# Nanobody substitutions against a bacterial CBS domain-containing protein

The target was a bacterial CBS domain-containing protein.

Target sequence: MDPKKTQIKDIMQAQVKTISAKTPIEAAAQMMYEQKVSSLIIEPVDERDSFGILTRKDVIEALIIDRMLEFPQLVEDVMSKPAITASGNLSIENCLKLMRMAGTRRLPVVDGTKLTGIISNTDIFISYFRKS

Starting nanobody, numbered sequentially along the chain: QVQLVESGGGLVQAGGSLRLSCAASGFTTDILIFAWYRQAPGKEREWVAAIRSRTGDTRYADSVKGRFTISRDNAKNTVYLQMNSLKPEDTAVYYCNVKAKGPYSGWKDYWGQGTQVTVSA

The predicted pose of the binder on its target:
Amino acid sequence: MDPKKTQIKDIMQAQVKTISAKTPIEAAAQMMYEQKVSSLIIEPVDERDSFGILTRKDVIEALIIDRMLEFPQLVEDVMSKPAITASGNLSIENCLKLMRMAGTRRLPVVDGTKLTGIISNTDIFISYFRKS
Amino acid sequence: QVQLVESGGGLVQAGGSLRLSCAASGFTTDILIFAWYRQAPGKEREWVAAIRSRTGDTRYADSVKGRFTISRDNAKNTVYLQMNSLKPEDTAVYYCNVKAKGPYSGWKDYWGQGTQVTVSA
């Protein structure tokens, strides 16, 4: 793999699970567990809105540590929004730099306004050992 | 720039009342919870009351239930603590706290400078 030339659209997960911003955080946790996913995407409500992203780390910290003085929590209370997104054309090297800058290990991948996938550190790690 | 400005502290006789205010400004993300904490000399800071910004649901520490009331004015981003039937053990520095969405994930605590409440016997 050439990290300066390989594009993330070629290594990303194209099947992405989405969830409503109004979902209770416990239900989001259950969905992650049952669907065996580590992140969920919240789609924009219209063209002027941004994506959101909710990770397994966000959820477990909200349930165990940052419990909002025991008030009920929704996905919108915990998610990252606006989510920093990546173009599918982005190189692996620049994607890693973007993840570092954003403080996240996962980014929604978009083509214009269309959600096309999700890219993670795990995807990049696996691709490092893959023959091109 | 985020600011939390408390007011309404002071000296009061036992059995009296005070109303604390905290005006929040400069937040670029949603405020999730307004809360009050207090710290008496030689003790750890303790939670007193909280109000959920979106719903208006309230919660209170057992030591203040029935005597203190938290309320908010969302249009002004201001939270209030009405303190009735004050006791000498309520003497403390009272801190405004805001829990607001973080820029990328989760939420963060923001703290005011505190206002002194002194309840004399």

All structures and binding changes were computed from modelled interfaces rather than measured.

## Trial 1: I51A

According to the prediction, I51A made the binder no better or worse at holding the target. Either side chain at this CDR2 position only grazed target F71. The starting design remained the parent sequence.

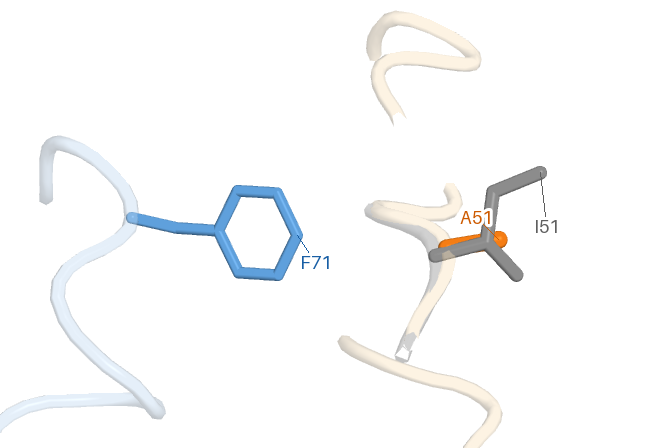
I51A beside target F71, with the old side chain gray, the new one orange and target residues blue. Throughout, dashed lines are the polar contacts of just the one model drawn; the text follows the consensus of the predictions, so the two can differ.

## Trial 2: I31R

I31R raised predicted affinity and entered the parent sequence. In CDR1, isoleucine had made no stable contact, whereas the longer, positive arginine lay against acidic target D77 and hydrogen-bonded to the target M79 backbone. It took over both contacts from binder K101, while binder R52 gained a hydrogen bond to the target P72 backbone.

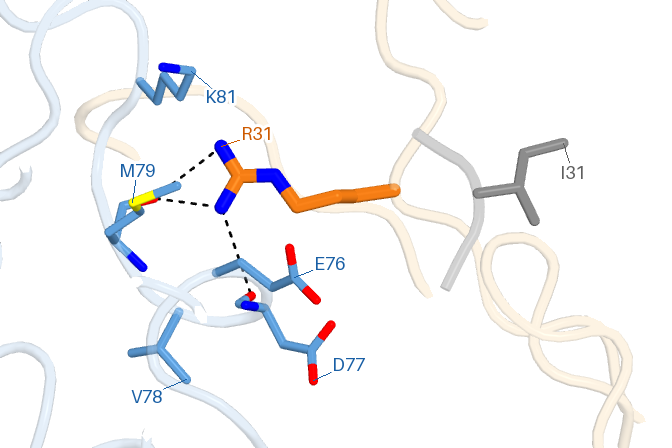
I31R with target E76, D77, M79 and K81.

## Trial 3: R31T, R54N, T58M

The model judged R31T, R54N and T58M strongly detrimental. T31 lost the contacts with target D77 and M79, N54 lost salt bridges to target E76 and D77, and position 58 stayed peripheral. Removing two positive charges from an acidic patch was a plausible cause.

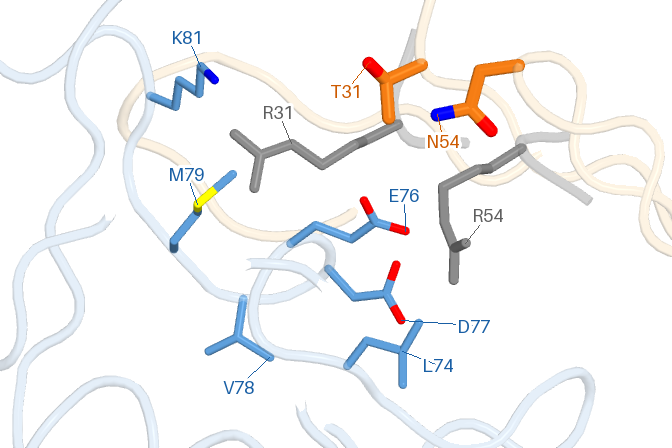
R31T and R54N with target E76, D77 and M79.

## Trial 4: R31S, K101Y, W107Y

With R31S, K101Y and W107Y, predicted affinity fell far below that of the parent sequence. The short S31 no longer reached target D77 or M79. In CDR3, Y101 touched target D77 and V78 but lacked lysine's hydrogen bond to the V78 backbone, and Y107 kept target D66 but lost M68. These losses could not be weighed separately.

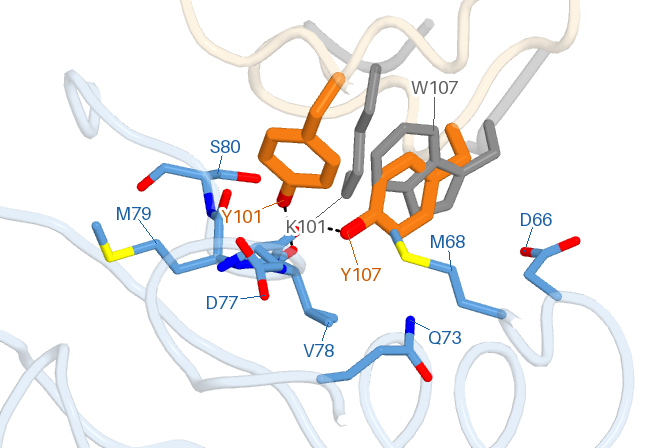
K101Y and W107Y with target D66, M68, D77 and V78.

## Trial 5: D57M, K101L, P103L

D57M, K101L and P103L were predicted to make the binder much worse at holding the target. The original residues had contacted target F71, V78, S80 and K81. Leucine cannot supply the side-chain hydrogen bond of binder K101, but the variant could not be placed reliably, leaving the cause uncertain.

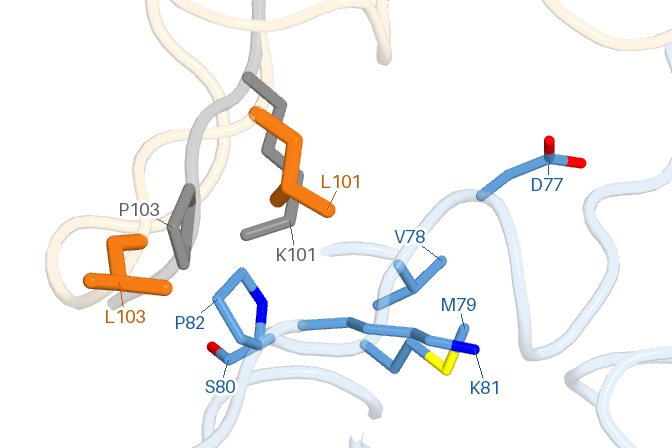
K101L and P103L with target V78, S80 and K81.

## Trial 6: K99L, P103N, W107A

K99L, P103N and W107A moved predicted affinity up, and all three were carried forward. N103 kept proline's contacts with target S80 and K81, and its amide added a hydrogen bond to the K81 backbone, as did binder R31. L99 rested against target D66 and M68, which the bulky binder W107 had previously covered. Together, these changes may have outweighed the loss of binder R54's salt bridge to target D77.

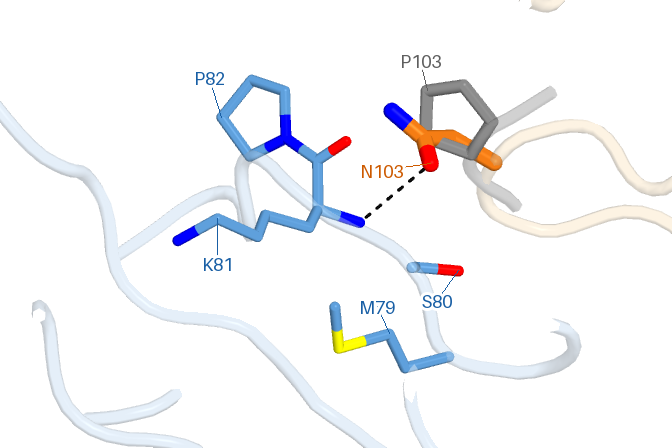
P103N with target M79, S80, K81 and P82.

## Trial 7: A50L, G106D, A107S

The computed verdict on A50L, G106D and A107S was strongly unfavorable. No dependable binding geometry emerged. Leucine may have crowded target F71, where A50 had fitted, and D106 may have been repelled by nearby target E61.

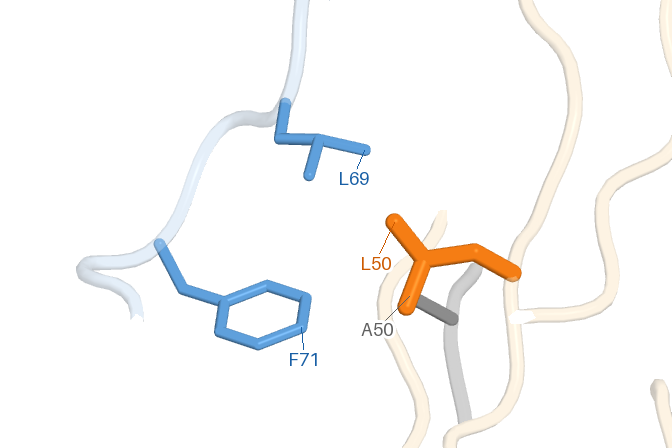
A50L with target L69 and F71.

## Trial 8: R59V

For R59V, predicted affinity fell relative to the parent sequence. Valine still touched target F71 but lost arginine's packing and backbone hydrogen bond with target E70. Binder L99 also lost target M68. This single substitution suggested that position 59 benefited from a long hydrogen-bond donor.

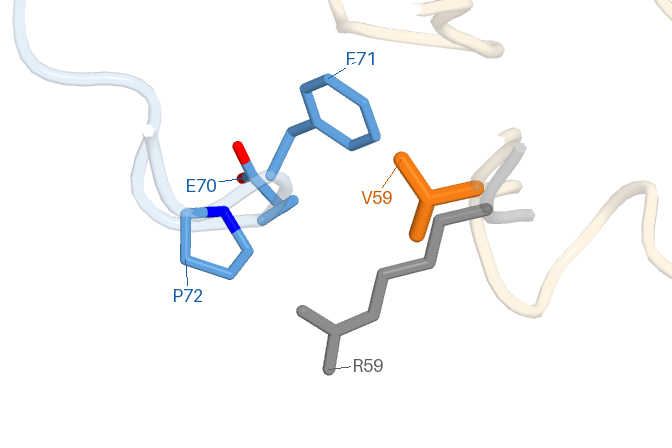
R59V with target E70, F71 and P72.

## Trial 9: D57S, L99D, A107W

In the prediction, D57S, L99D and A107W weakened the binder's hold. S57 met target F71 and W107 regained target D66 and M68, but D99 lost both of the latter, possibly through repulsion from D66. Binder R31 also lost its hydrogen bond to the target K81 backbone.

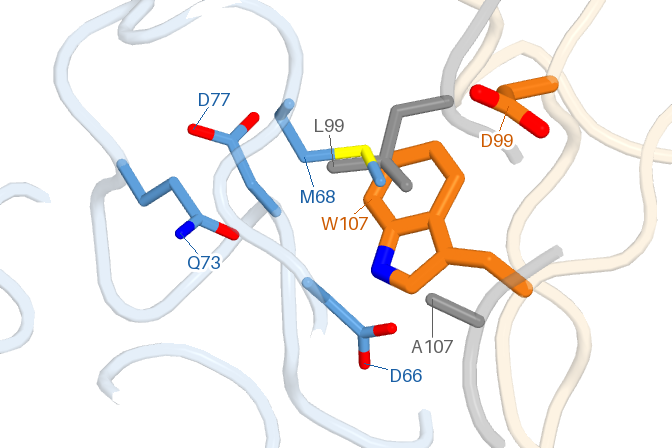
A107W and L99D with target D66 and M68.

## Trial 10: R59M, Y104N, G106T

R59M, Y104N and G106T sent predicted affinity sharply down. Binder Y104 had lain against target I53, S80, I84 and T104 and hydrogen-bonded to the I84 backbone. Asparagine bonded to target S80 and the A102 backbone but offered none of the ring's packing. M59 lost target E70, and T106 only brushed target K57 and E61.

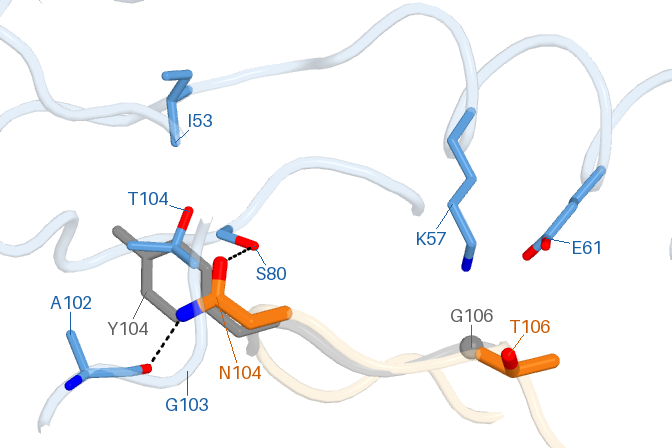
Y104N and G106T with target I53, E61, S80 and A102.

## Trial 11: R31Y, R54N, R59H

The model rated R31Y, R54N and R59H highly detrimental. Y31 and H59 still touched the target but lost the arginines' hydrogen bonds to its backbone at M79, K81 and E70. Binder L99 also left target D66 and M68. New contacts, including a hydrogen bond from N54 to target E76, apparently did not compensate.

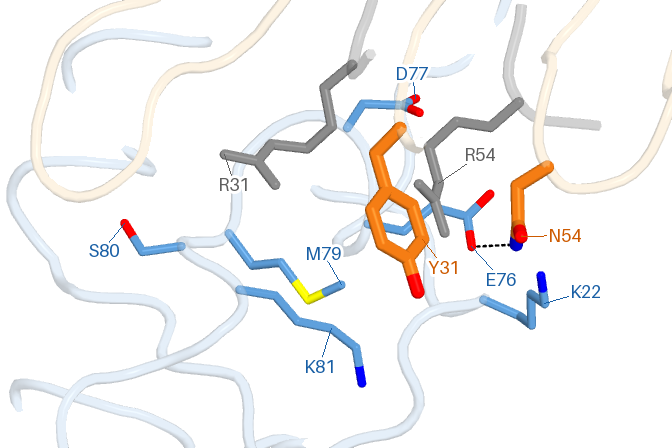
R31Y and R54N with target E76, D77, M79 and K81.

## Trial 12: A35F, I51Y, Y104L

With A35F, I51Y and Y104L, expected affinity dropped far below that of the parent sequence. The modelled complex was too uncertain to assign contacts. Added bulk near target M68 and F71 could have contributed, as could removing the ring and hydroxyl of binder Y104.

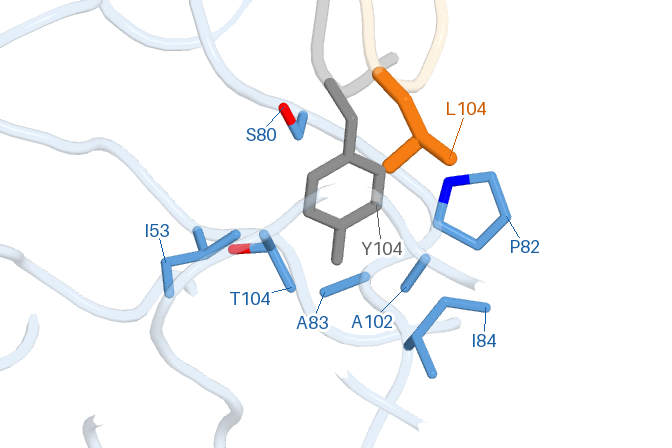
Y104L with target I53, S80, I84 and T104.

## Trial 13: D57S, T58A, S105E

According to the prediction, D57S, T58A and S105E improved the binder's hold, and all three joined the parent sequence. The contacts did not explain the gain. Positions 57 and 58 still only skimmed target F71, position 105 had no persistent partner before or after, and binder R59 lost its packing against target E70.

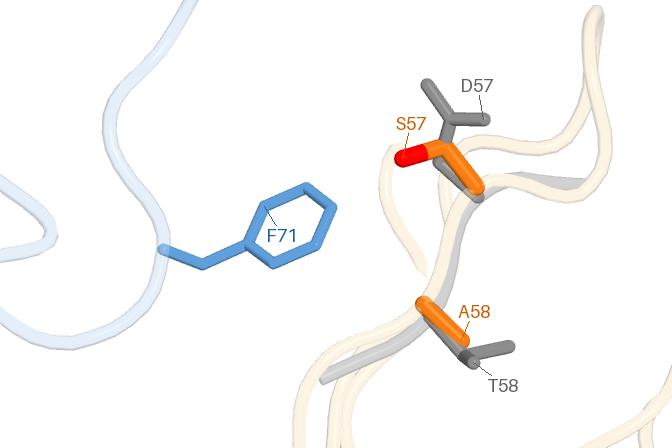
D57S and T58A with target F71.

## Trial 14: S57G, L99V, Y104I

S57G, L99V and Y104I registered a large drop in predicted affinity. Without a reliable placement, explanations remained tentative. Valine may have been too short to reach target D66 and M68, and isoleucine lacked the hydroxyl that had bonded to the target I84 backbone.

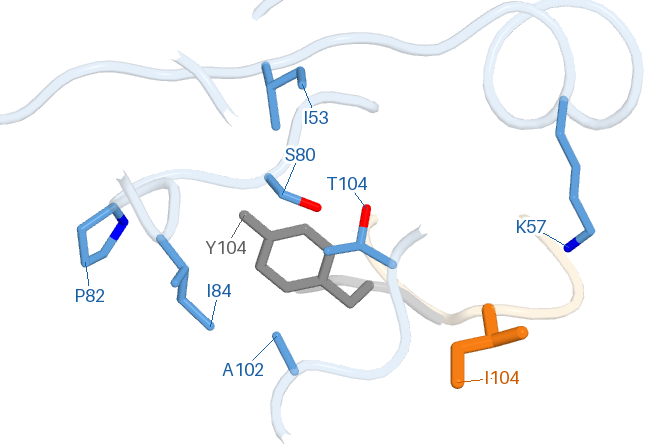
Y104I, overlaid on the parent sequence's pose, with target I53, S80, I84 and T104.

## Trial 15: I33F, A50G, S57T

The computed effect of I33F, A50G and S57T was strongly detrimental. F33 kept target F71 and D77 but lost M68, G50 lacked the methyl group that had met target F71, and T57 made no lasting contact. Binder L99 also lost target D66. A poorer fit around the target's hydrophobic M68 and F71 was a likely cause.

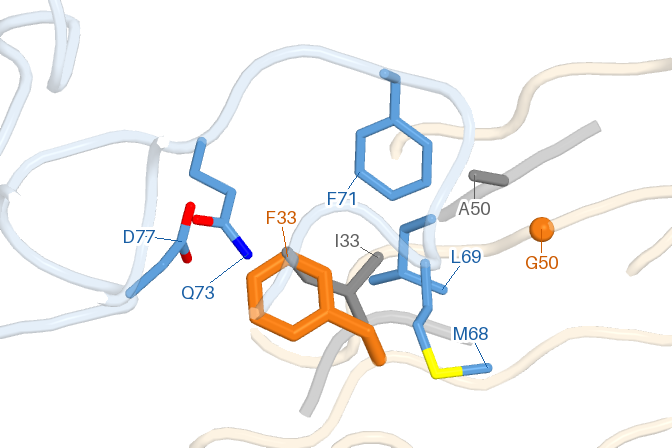
I33F and A50G with target M68, F71 and D77.

## Trial 16: S57N, R59Y, N103S

For S57N, R59Y and N103S, modelled affinity fell steeply from that of the parent sequence. Y59 lay against target F71 and P72 without bonding to the E70 backbone, and the shorter S103 lost the hydrogen bond to the target K81 backbone. N57 had no stable partner, and binder I33 and L99 both lost target M68.

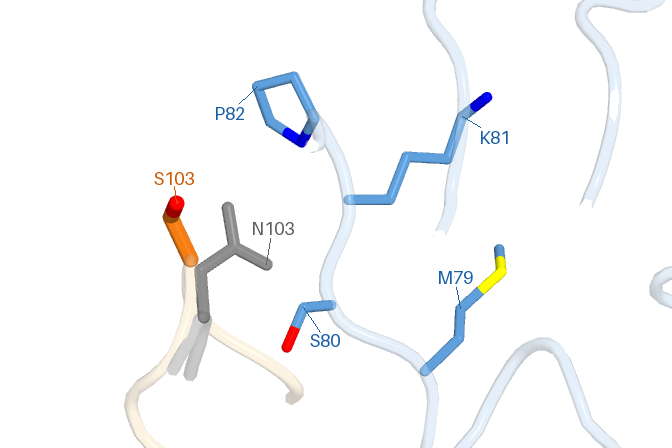
N103S with target S80, K81 and P82.

## Trial 17: L99D, N103P, A107W

L99D, N103P and A107W were predicted to loosen the binder's hold greatly. No trustworthy complex was obtained. Aspartate may have been repelled by target D66, and proline could not have donated asparagine's hydrogen bond to the target K81 backbone.

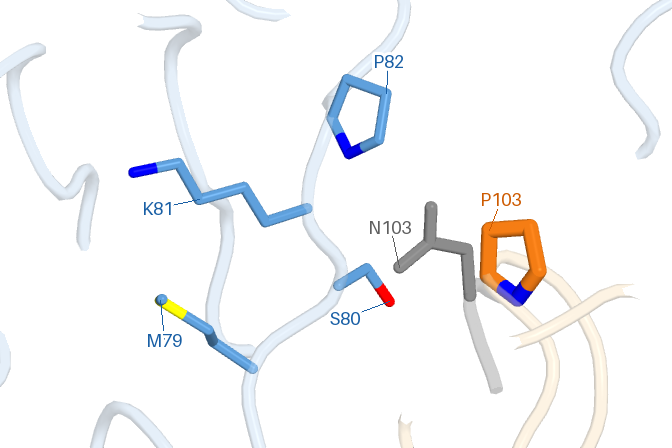
N103P with target S80, K81 and P82.

## Final design and interface preferences

The best design came from trial 13 and carried I31R, D57S, T58A, K99L, P103N, S105E and W107A. It was predicted to bind far better than the starting design, with a confidently modelled interface.

Final sequence: QVQLVESGGGLVQAGGSLRLSCAASGFTTDRLIFAWYRQAPGKEREWVAAIRSRTGSARYADSVKGRFTISRDNAKNTVYLQMNSLKPEDTAVYYCNVLAKGNYEGAKDYWGQGTQVTVSA

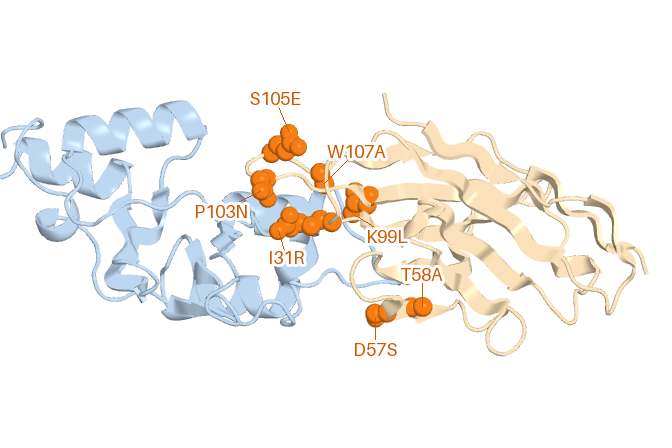
The final complex, with the target pale blue, the binder pale orange and side chains that differ from the start as orange spheres.

The predictions favored side chains that donate hydrogen bonds to the target's loop backbone: binder R31 to M79 and K81, R59 to E70, and N103 to K81. Single substitutions supported the two arginines, whereas N103 was tested only in combinations. Positive residues also met the target's acidic side chains, with binder R52, which was never varied, bridging to E76 and D77, and binder K101 to D58.

For packing, the favored binder had aliphatic I33, A50 and L99 around target M68 and F71, framework W47 against target E70, and a tyrosine at 104 spanning target I53, S80, I84 and T104. The predictions argued against replacing binder R31, R59 or Y104, placing aspartate at 99, or resizing 33 and 50, although most of that evidence came from grouped substitutions.